# Nanobody swaps against a broad-specificity NMP kinase

The target is a broad-specificity NMP kinase from Paenibacillaceae.

Target sequence: MTFPLFIVAGTSGSGKTTVSYEVQKVLGVGFNVYDMDTIVVKQDFQTACNNWIRIAYHNALGGNTTILFGAVPYPYNVFVCDHFHHFDQLHYLLLHCNQDTRNQRLTERGGWTPNGIQQTIAYGEKQYAEFKRANFPIINTTDTPVTQVAEQIKEWVLKPEG

Starting nanobody, numbered sequentially rather than by an antibody scheme: EVQLLESGGGEVQPGGSLRLSCAASGFLFQPFHHSWYRQAPGKQREWVSTIKINGRTEYAESVKGRFTISRDNAKNTLYLQMSSLRAEDTAVYYCATAPANTRKVPDESSVSYWGQGTLVTVKP

The predicted pose of the binder on its target:
Amino acid sequence: MTFPLFIVAGTSGSGKTTVSYEVQKVLGVGFNVYDMDTIVVKQDFQTACNNWIRIAYHNALGGNTTILFGAVPYPYNVFVCDHFHHFDQLHYLLLHCNQDTRNQRLTERGGWTPNGIQQTIAYGEKQYAEFKRANFPIINTTDTPVTQVAEQIKEWVLKPEG
Amino acid sequence: EVQLLESGGGEVQPGGSLRLSCAASGFLFQPFHHSWYRQAPGKQREWVSTIKINGRTEYAESVKGRFTISRDNAKNTLYLQMSSLRAEDTAVYYCATAPANTRKVPDESSVSYWGQGTLVTVKP
């Protein structure tokens, strides 16, 4: 028996954490929404990733759909997780904000060097281009209220499979 | 730009073997289902085999036990190992990708990207 999995990707500064809490509110019963960063210990992203996929599988056995917010596939490589083979349908969406907004968000958060911010911005632009070329869904978080972003994600999650 | 490029086609005697390759470029390889299709002269294109995002493989009845689909994610390459080839396997072989979120594989209508094809000819 195989199940769907939902992944909301985006690099640091894209708005994932704040949006994830709002999405949990608006989806409600039958859905479990997680920010993958919340269980990372000592930057061991792949252990956290393996554990989230195990949780997603057990949620699915209980009839619940899991939405994971995290920078997939790097540093979270879901495709090598032991329990990923239980998921035959992957819904993959990118949260993206413009470079100036990302720079501002990461600067205000603190703990980032200017070079680290520029590397994150560059990776985010590469990922944006990849999602555009592959025609994967992208939601703009530049100047978009969290509630509106969360509603767009809800619509995407509840949309009939296409 | 997404590109799929097949290679490895050619002429072979009945009972022979060929290995087809499909090199993918332009985006992440793993968030797609990958398939082989073939089209014989004057016939409709037909599904041959699929490898899904979760690693499951499926085969058309006509090729079960003779063909093996595989992939190398590090090289972004899909393979079709063909053995015990018959005249009826003569066709242009295409690699194809379908979005990871569909359950309509195999179904040509779900394919997002096609390769240009490689010709396999099995001598009478």

All structures and binding outcomes here are computed predictions, not measurements.

## CDR1, CDR2 and the target surface around D88

Q: Are L to I at position 28, F to Y at 32 and N to D at 54 likely to strengthen binding? In CDR1, L28 grazes target Y92 and E130, and F32 rests on A134 and F136. CDR2's N54 hydrogen-bonds to target H85's backbone, beside F87 and D88.

A: No, they probably weaken it greatly, so the start remains the incumbent, the best design so far. No reliable pose emerges. Aspartate may repel target D88, though no swap is tested alone.

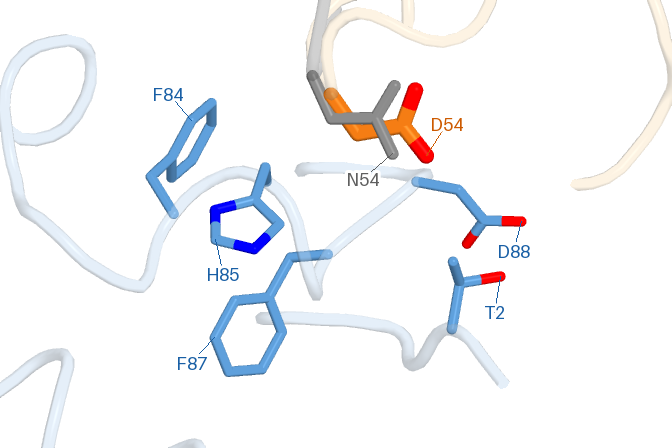
N to D at position 54 near target H85 and D88, with the old side chain gray, the new orange and target residues blue. In every panel, a dashed line is a polar contact in that particular model; the discussion ignores those that don't recur across predictions.

Q: Suppose F to D at position 32 and N to Y at 54 were present, replacing contacts with target F136 and H85. Would binding be poorer?

A: Yes, far poorer in the prediction, with no dependable placement. Aspartate plausibly suits the nonpolar patch badly, and tyrosine may crowd its site.

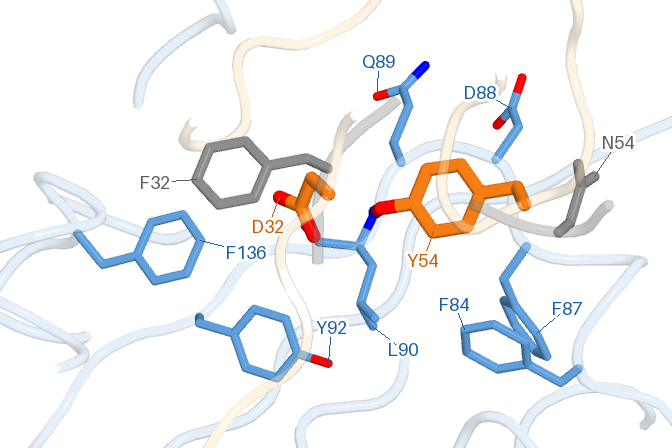
F to D at position 32 and N to Y at 54, with target F84, D88 and F136.

Q: In CDR2, I53 lies against target D88, Q89 and L90, N54 bonds to H85, and R56 brushes T2. Which way do I to W at position 53, N to I at 54 and R to Q at 56 push binding?

A: Steeply downward, as modelled, leaving the pose uncertain. Isoleucine cannot supply asparagine's side-chain hydrogen bond, and tryptophan may be too bulky.

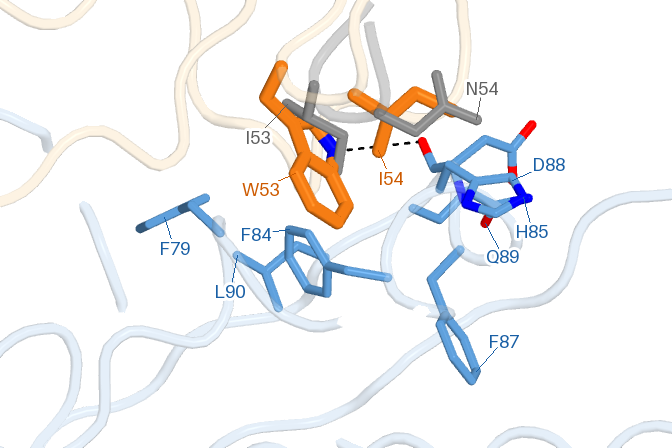
I to W at position 53 and N to I at 54, near target H85, D88 and L90.

Q: Are L to N at position 28, which skims target Y92 and E130, and N to D at 54, target H85's partner, likely to strengthen binding?

A: No, they probably weaken it severely, and no convincing complex forms. Negative charge beside target D88 is again a suspect.

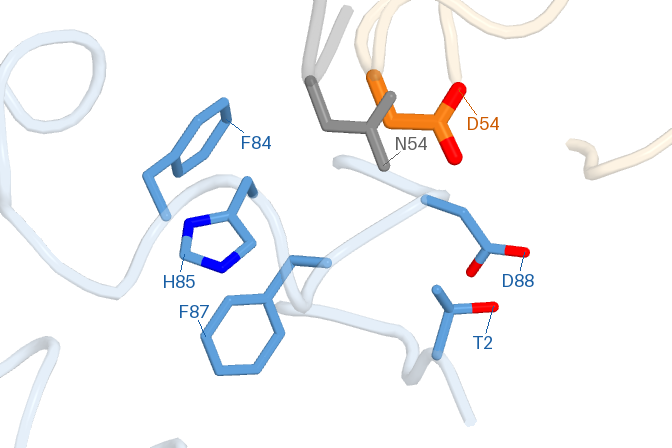
N to D at position 54, near target H85, F87 and D88.

## The target's aromatic patch and L90 strand

Q: CDR1's P31 touches target Y92 and F136, while CDR3's N101 meets H91 and bonds through its backbone to Q89 and L90. Would P to R at position 31 and N to D at 101 make a poorer binder?

A: Yes, a much poorer one is predicted, without a trustworthy pose. Burying arginine's charge among aromatic rings may be costly.

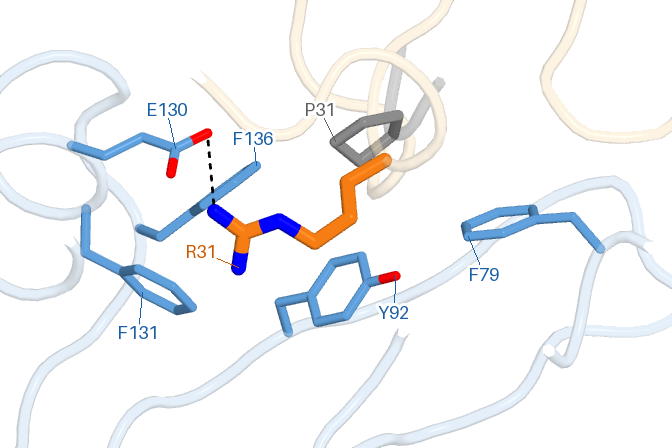
P to R at position 31, among target F79, Y92 and F136.

Q: In which direction do P to M at position 31 and N to S at 101, at those same aromatic and strand contacts, push binding?

A: Upward, by prediction, and this mutant becomes the incumbent. M31 additionally reaches target F79 and L90, and S101 keeps the backbone pairing with L90. Binder K52 replaces R103 as target D88's salt-bridge partner. Flexible, nonpolar methionine may fill the patch better, though serine could contribute.

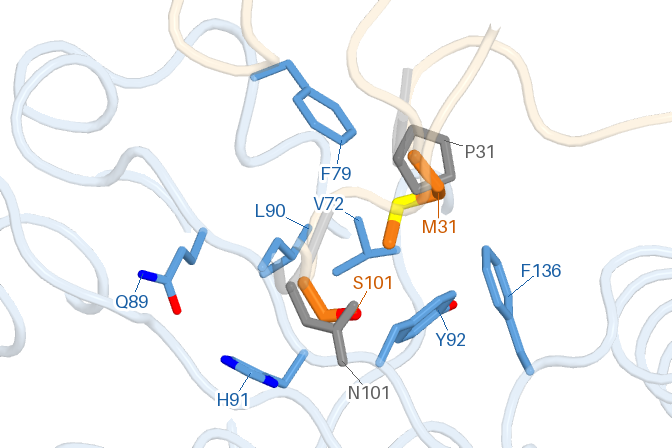
P to M at position 31 and N to S at 101, with target F79, L90 and Y92.

Q: Binder I53 contacts target F84, D88, Q89 and L90, while T102 hardly reaches Q89. Are I to V at position 53 and T to V at 102 likely to strengthen binding?

A: Yes, likely, and both join the incumbent. V53 lets go of target Q89 and V102 stays peripheral, so the contacts leave the gain unexplained.

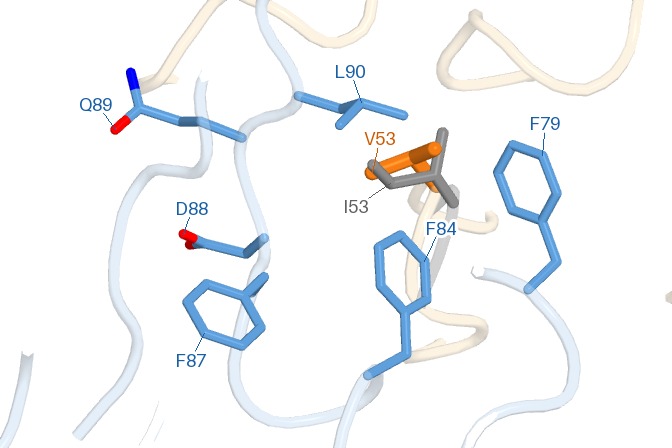
I to V at position 53, beside target F84, D88 and L90.

Q: Binder L28 now nestles against target Y92, E130, F131 and F136, and Q30 against P73 and F79. Suppose L to T at position 28 and Q to V at 30 were present. Would binding suffer?

A: Yes, it is expected to. T28 hydrogen-bonds to target E130 and V30 keeps glutamine's neighbors, but the nanobody shifts. CDR3 loses its backbone pairing with target L90, which may outweigh the new bonds.

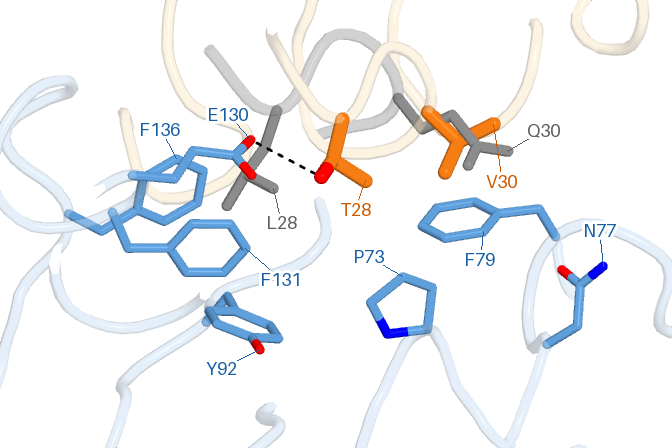
L to T at position 28 and Q to V at 30, near target P73, F79 and E130.

Q: Which way is binding pushed by L to T at position 28, in that aromatic cluster, with S to G at 101, which pairs with target L90?

A: Far downward, in the model. T28 again bonds to target E130, but the pose moves and the strand pairing disappears. Glycine's flexibility may loosen CDR3.

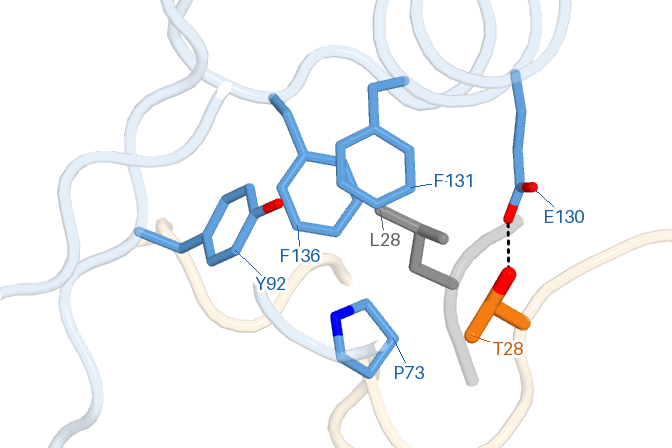
L to T at position 28, near target Y92, E130 and F136.

Q: Binder N54 bonds to target H85, and CDR3's R103 to target Q89. Are N to K at position 54 and R to T at 103 likely to strengthen binding?

A: No, they probably weaken it drastically, and no credible pose is found. Acidic, aromatic, aliphatic and basic replacements all accompany large losses, suggesting that N54's compact amide matters.

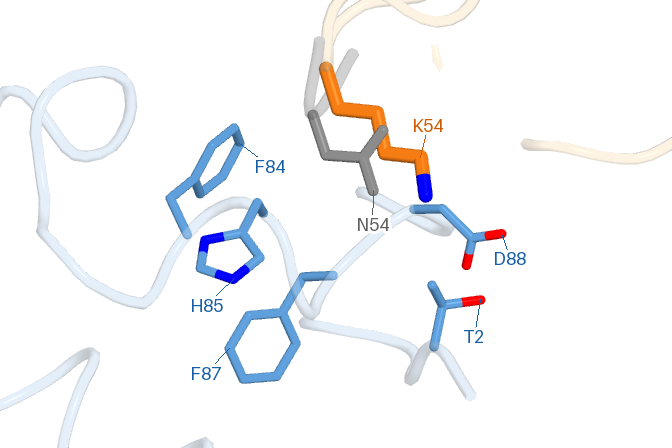
N to K at position 54, near target F84, H85 and D88.

Q: Suppose L to T at position 28, V to I at 53 and A to S at 100 were present. The old residues meet the target's aromatic cluster, F84 region and L90, respectively. Would this be a poorer binder?

A: Yes, as computed. T28 bonds to target E130, I53 regains Q89, and S100 adds a bond to L90's backbone. Leucine's lost packing or the return of isoleucine might cost more than those bonds repay.

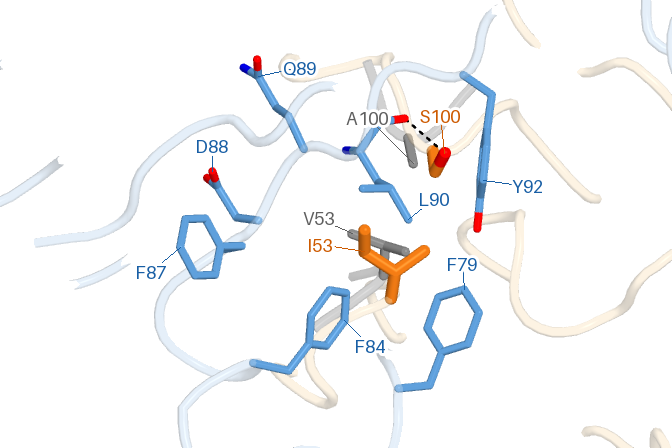
V to I at position 53 and A to S at 100, with target F84, Q89 and L90.

Q: Binder F32 touches target F136, S101 pairs with L90, and R103 bonds to Q89. Where do F to Y at position 32, S to R at 101 and R to L at 103 push binding?

A: Downward, the prediction says. Y32 keeps its contact and R101 gains a salt bridge to target E161, but L103 cannot hydrogen-bond to Q89. The bridge may be too little compensation.

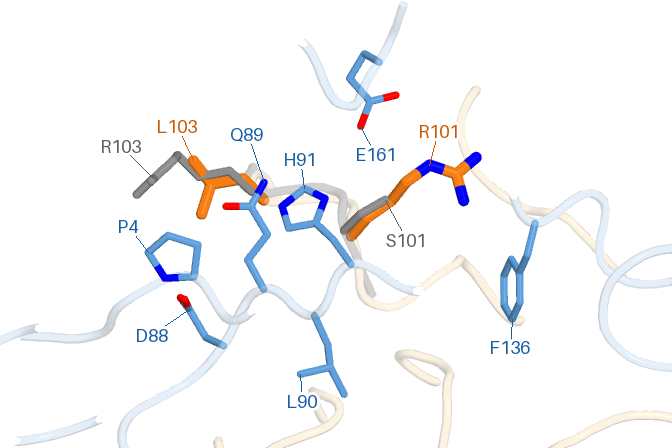
S to R at position 101 and R to L at 103, near target Q89, H91 and E161.

## The target's R133 helix and the central contacts

Q: CDR1's F27 grazes target A134, and V53 sits against F84, D88 and L90. Are F to D at position 27 and V to F at 53 likely to strengthen binding?

A: No, they are probably neutral, and the incumbent stays. D27 forms a salt bridge with target R133 but approaches the like-charged E130. F53 adds target Q89, while binder N54 loses some packing. Gains and costs may cancel.

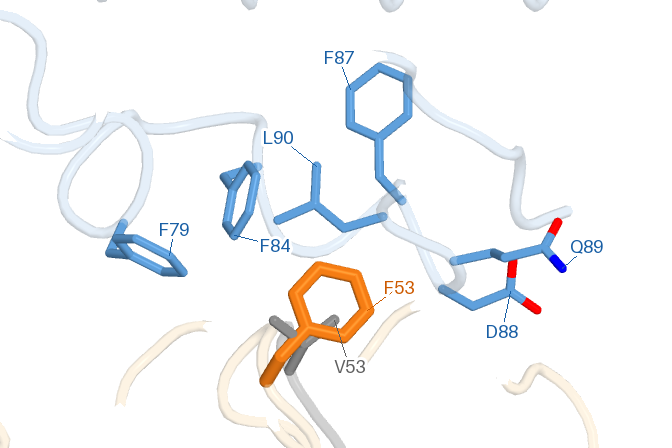
V to F at position 53, among target F84, Q89 and L90.

Q: Suppose R to S at position 56, A to S at 100 and S to L at 112 in CDR3 were present. Of the old residues, only A100 has a steady partner, target L90. Would binding be poorer?

A: No, better binding is predicted, and all three swaps enter the incumbent. S100's hydroxyl bonds to target L90's backbone, while S56 and L112 merely brush D88 and A134. Binder M31 gains a backbone bond to target Y92. The hydroxyl may reinforce the strand pairing, but it also appears in an earlier losing mutant, so credit is uncertain.

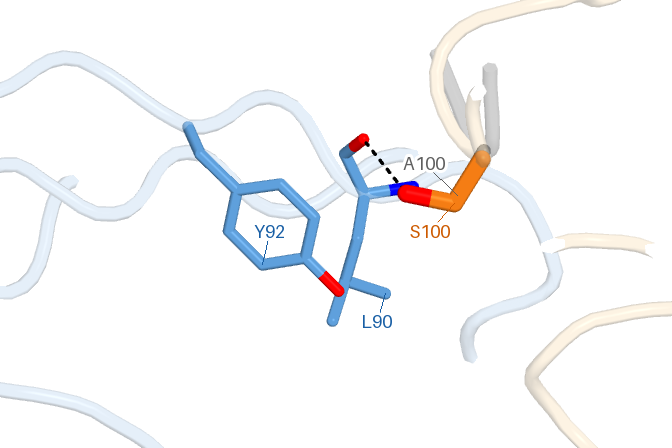
A to S at position 100, beside target L90 and Y92.

Q: Binder L28 now leans on target E130, and V53 on F79, F84 and D88. In which direction do L to G at position 28 and V to L at 53 push binding?

A: Downward, as modelled. L53 adds target L90, but G28 holds no lasting contact and M31 loses its bond to target Y92. Glycine may leave CDR1 less well supported.

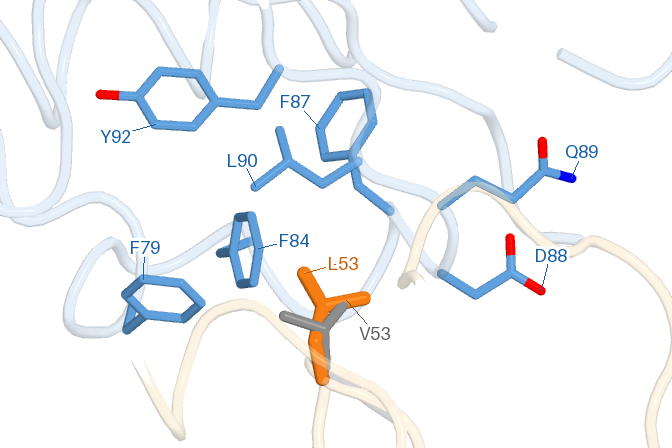
V to L at position 53, near target F79, F84 and L90.

Q: Binder M31 engages target F79 and Y92, F32 covers A134 and F136, and S56 skims D88. Are M to V at position 31, F to Y at 32 and S to R at 56 likely to strengthen binding?

A: No, they probably weaken it greatly. V31 reaches target F136 but lacks the Y92 bond, Y32 loses A134, and R56 meets T2. Tyrosine is a suspect, since every mutant carrying it at 32 fares worse.

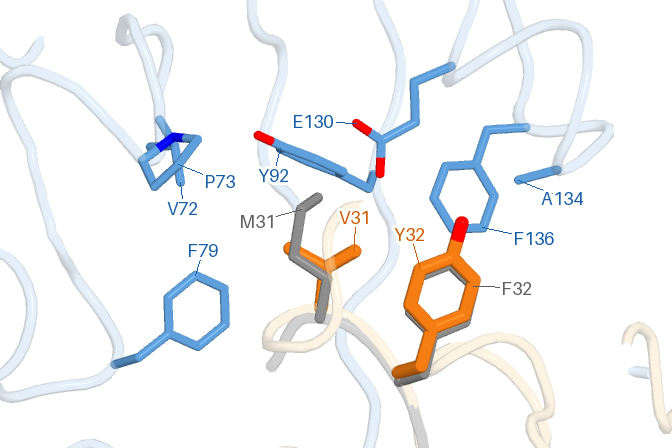
M to V at position 31 and F to Y at 32, with target Y92, A134 and F136.

Q: Suppose L to T at position 28, M to V at 31 and S to A at 100 were present, altering contacts with target E130, Y92 and L90, respectively. Would this be a poorer binder?

A: No, it is predicted to be about as good, and the incumbent stays. T28 bonds to target E130 and V31 adds L90 and F136, perhaps offsetting the lost bonds from S100's hydroxyl and M31's backbone. Neither T28 nor V31 seems harmful in every setting.

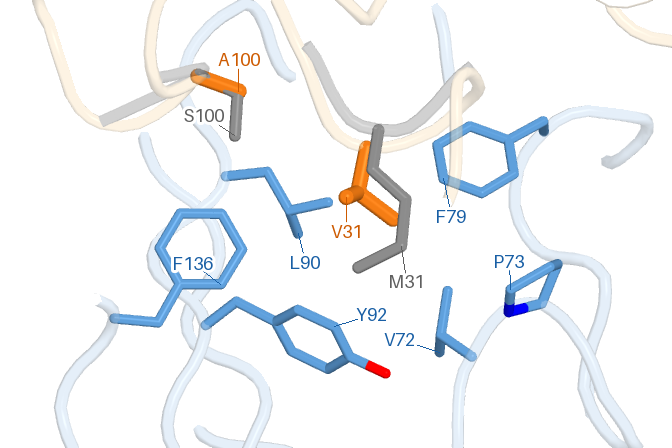
M to V at position 31 and S to A at 100, near target F79, L90 and Y92.

## The whole interface

The best design overall carries M31, V53, S56, S100, S101, V102 and L112, and is predicted to bind far better than the start, with a confidently modelled interface.

Final sequence: EVQLLESGGGEVQPGGSLRLSCAASGFLFQMFHHSWYRQAPGKQREWVSTIKVNGSTEYAESVKGRFTISRDNAKNTLYLQMSSLRAEDTAVYYCATAPSSVRKVPDESSVLYWGQGTLVTVKP

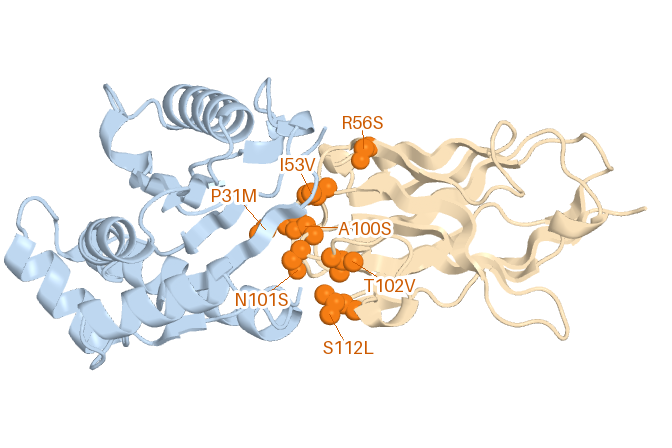
The final complex, with the target pale blue, the binder pale orange and changed side chains as orange spheres.

The predictions favor a CDR3 that pairs backbone to backbone with target L90, with small serines at positions 100 and 101. They favor nonpolar CDR1 side chains: methionine at 31 against target F79 and Y92, phenylalanine at 32 against A134 and F136, and usually leucine at 28. In CDR2, they favor a hydrophobic residue such as valine at 53, between K52, which bridges to target D88, and N54, which bonds to target H85.

They disfavor replacing binder N54 or F32, charge at 31, and glycine at 28 or 101, although each lesson comes from combined swaps. An extra hydrogen bond or salt bridge does not ensure better predicted binding, especially when the strand pairing is lost.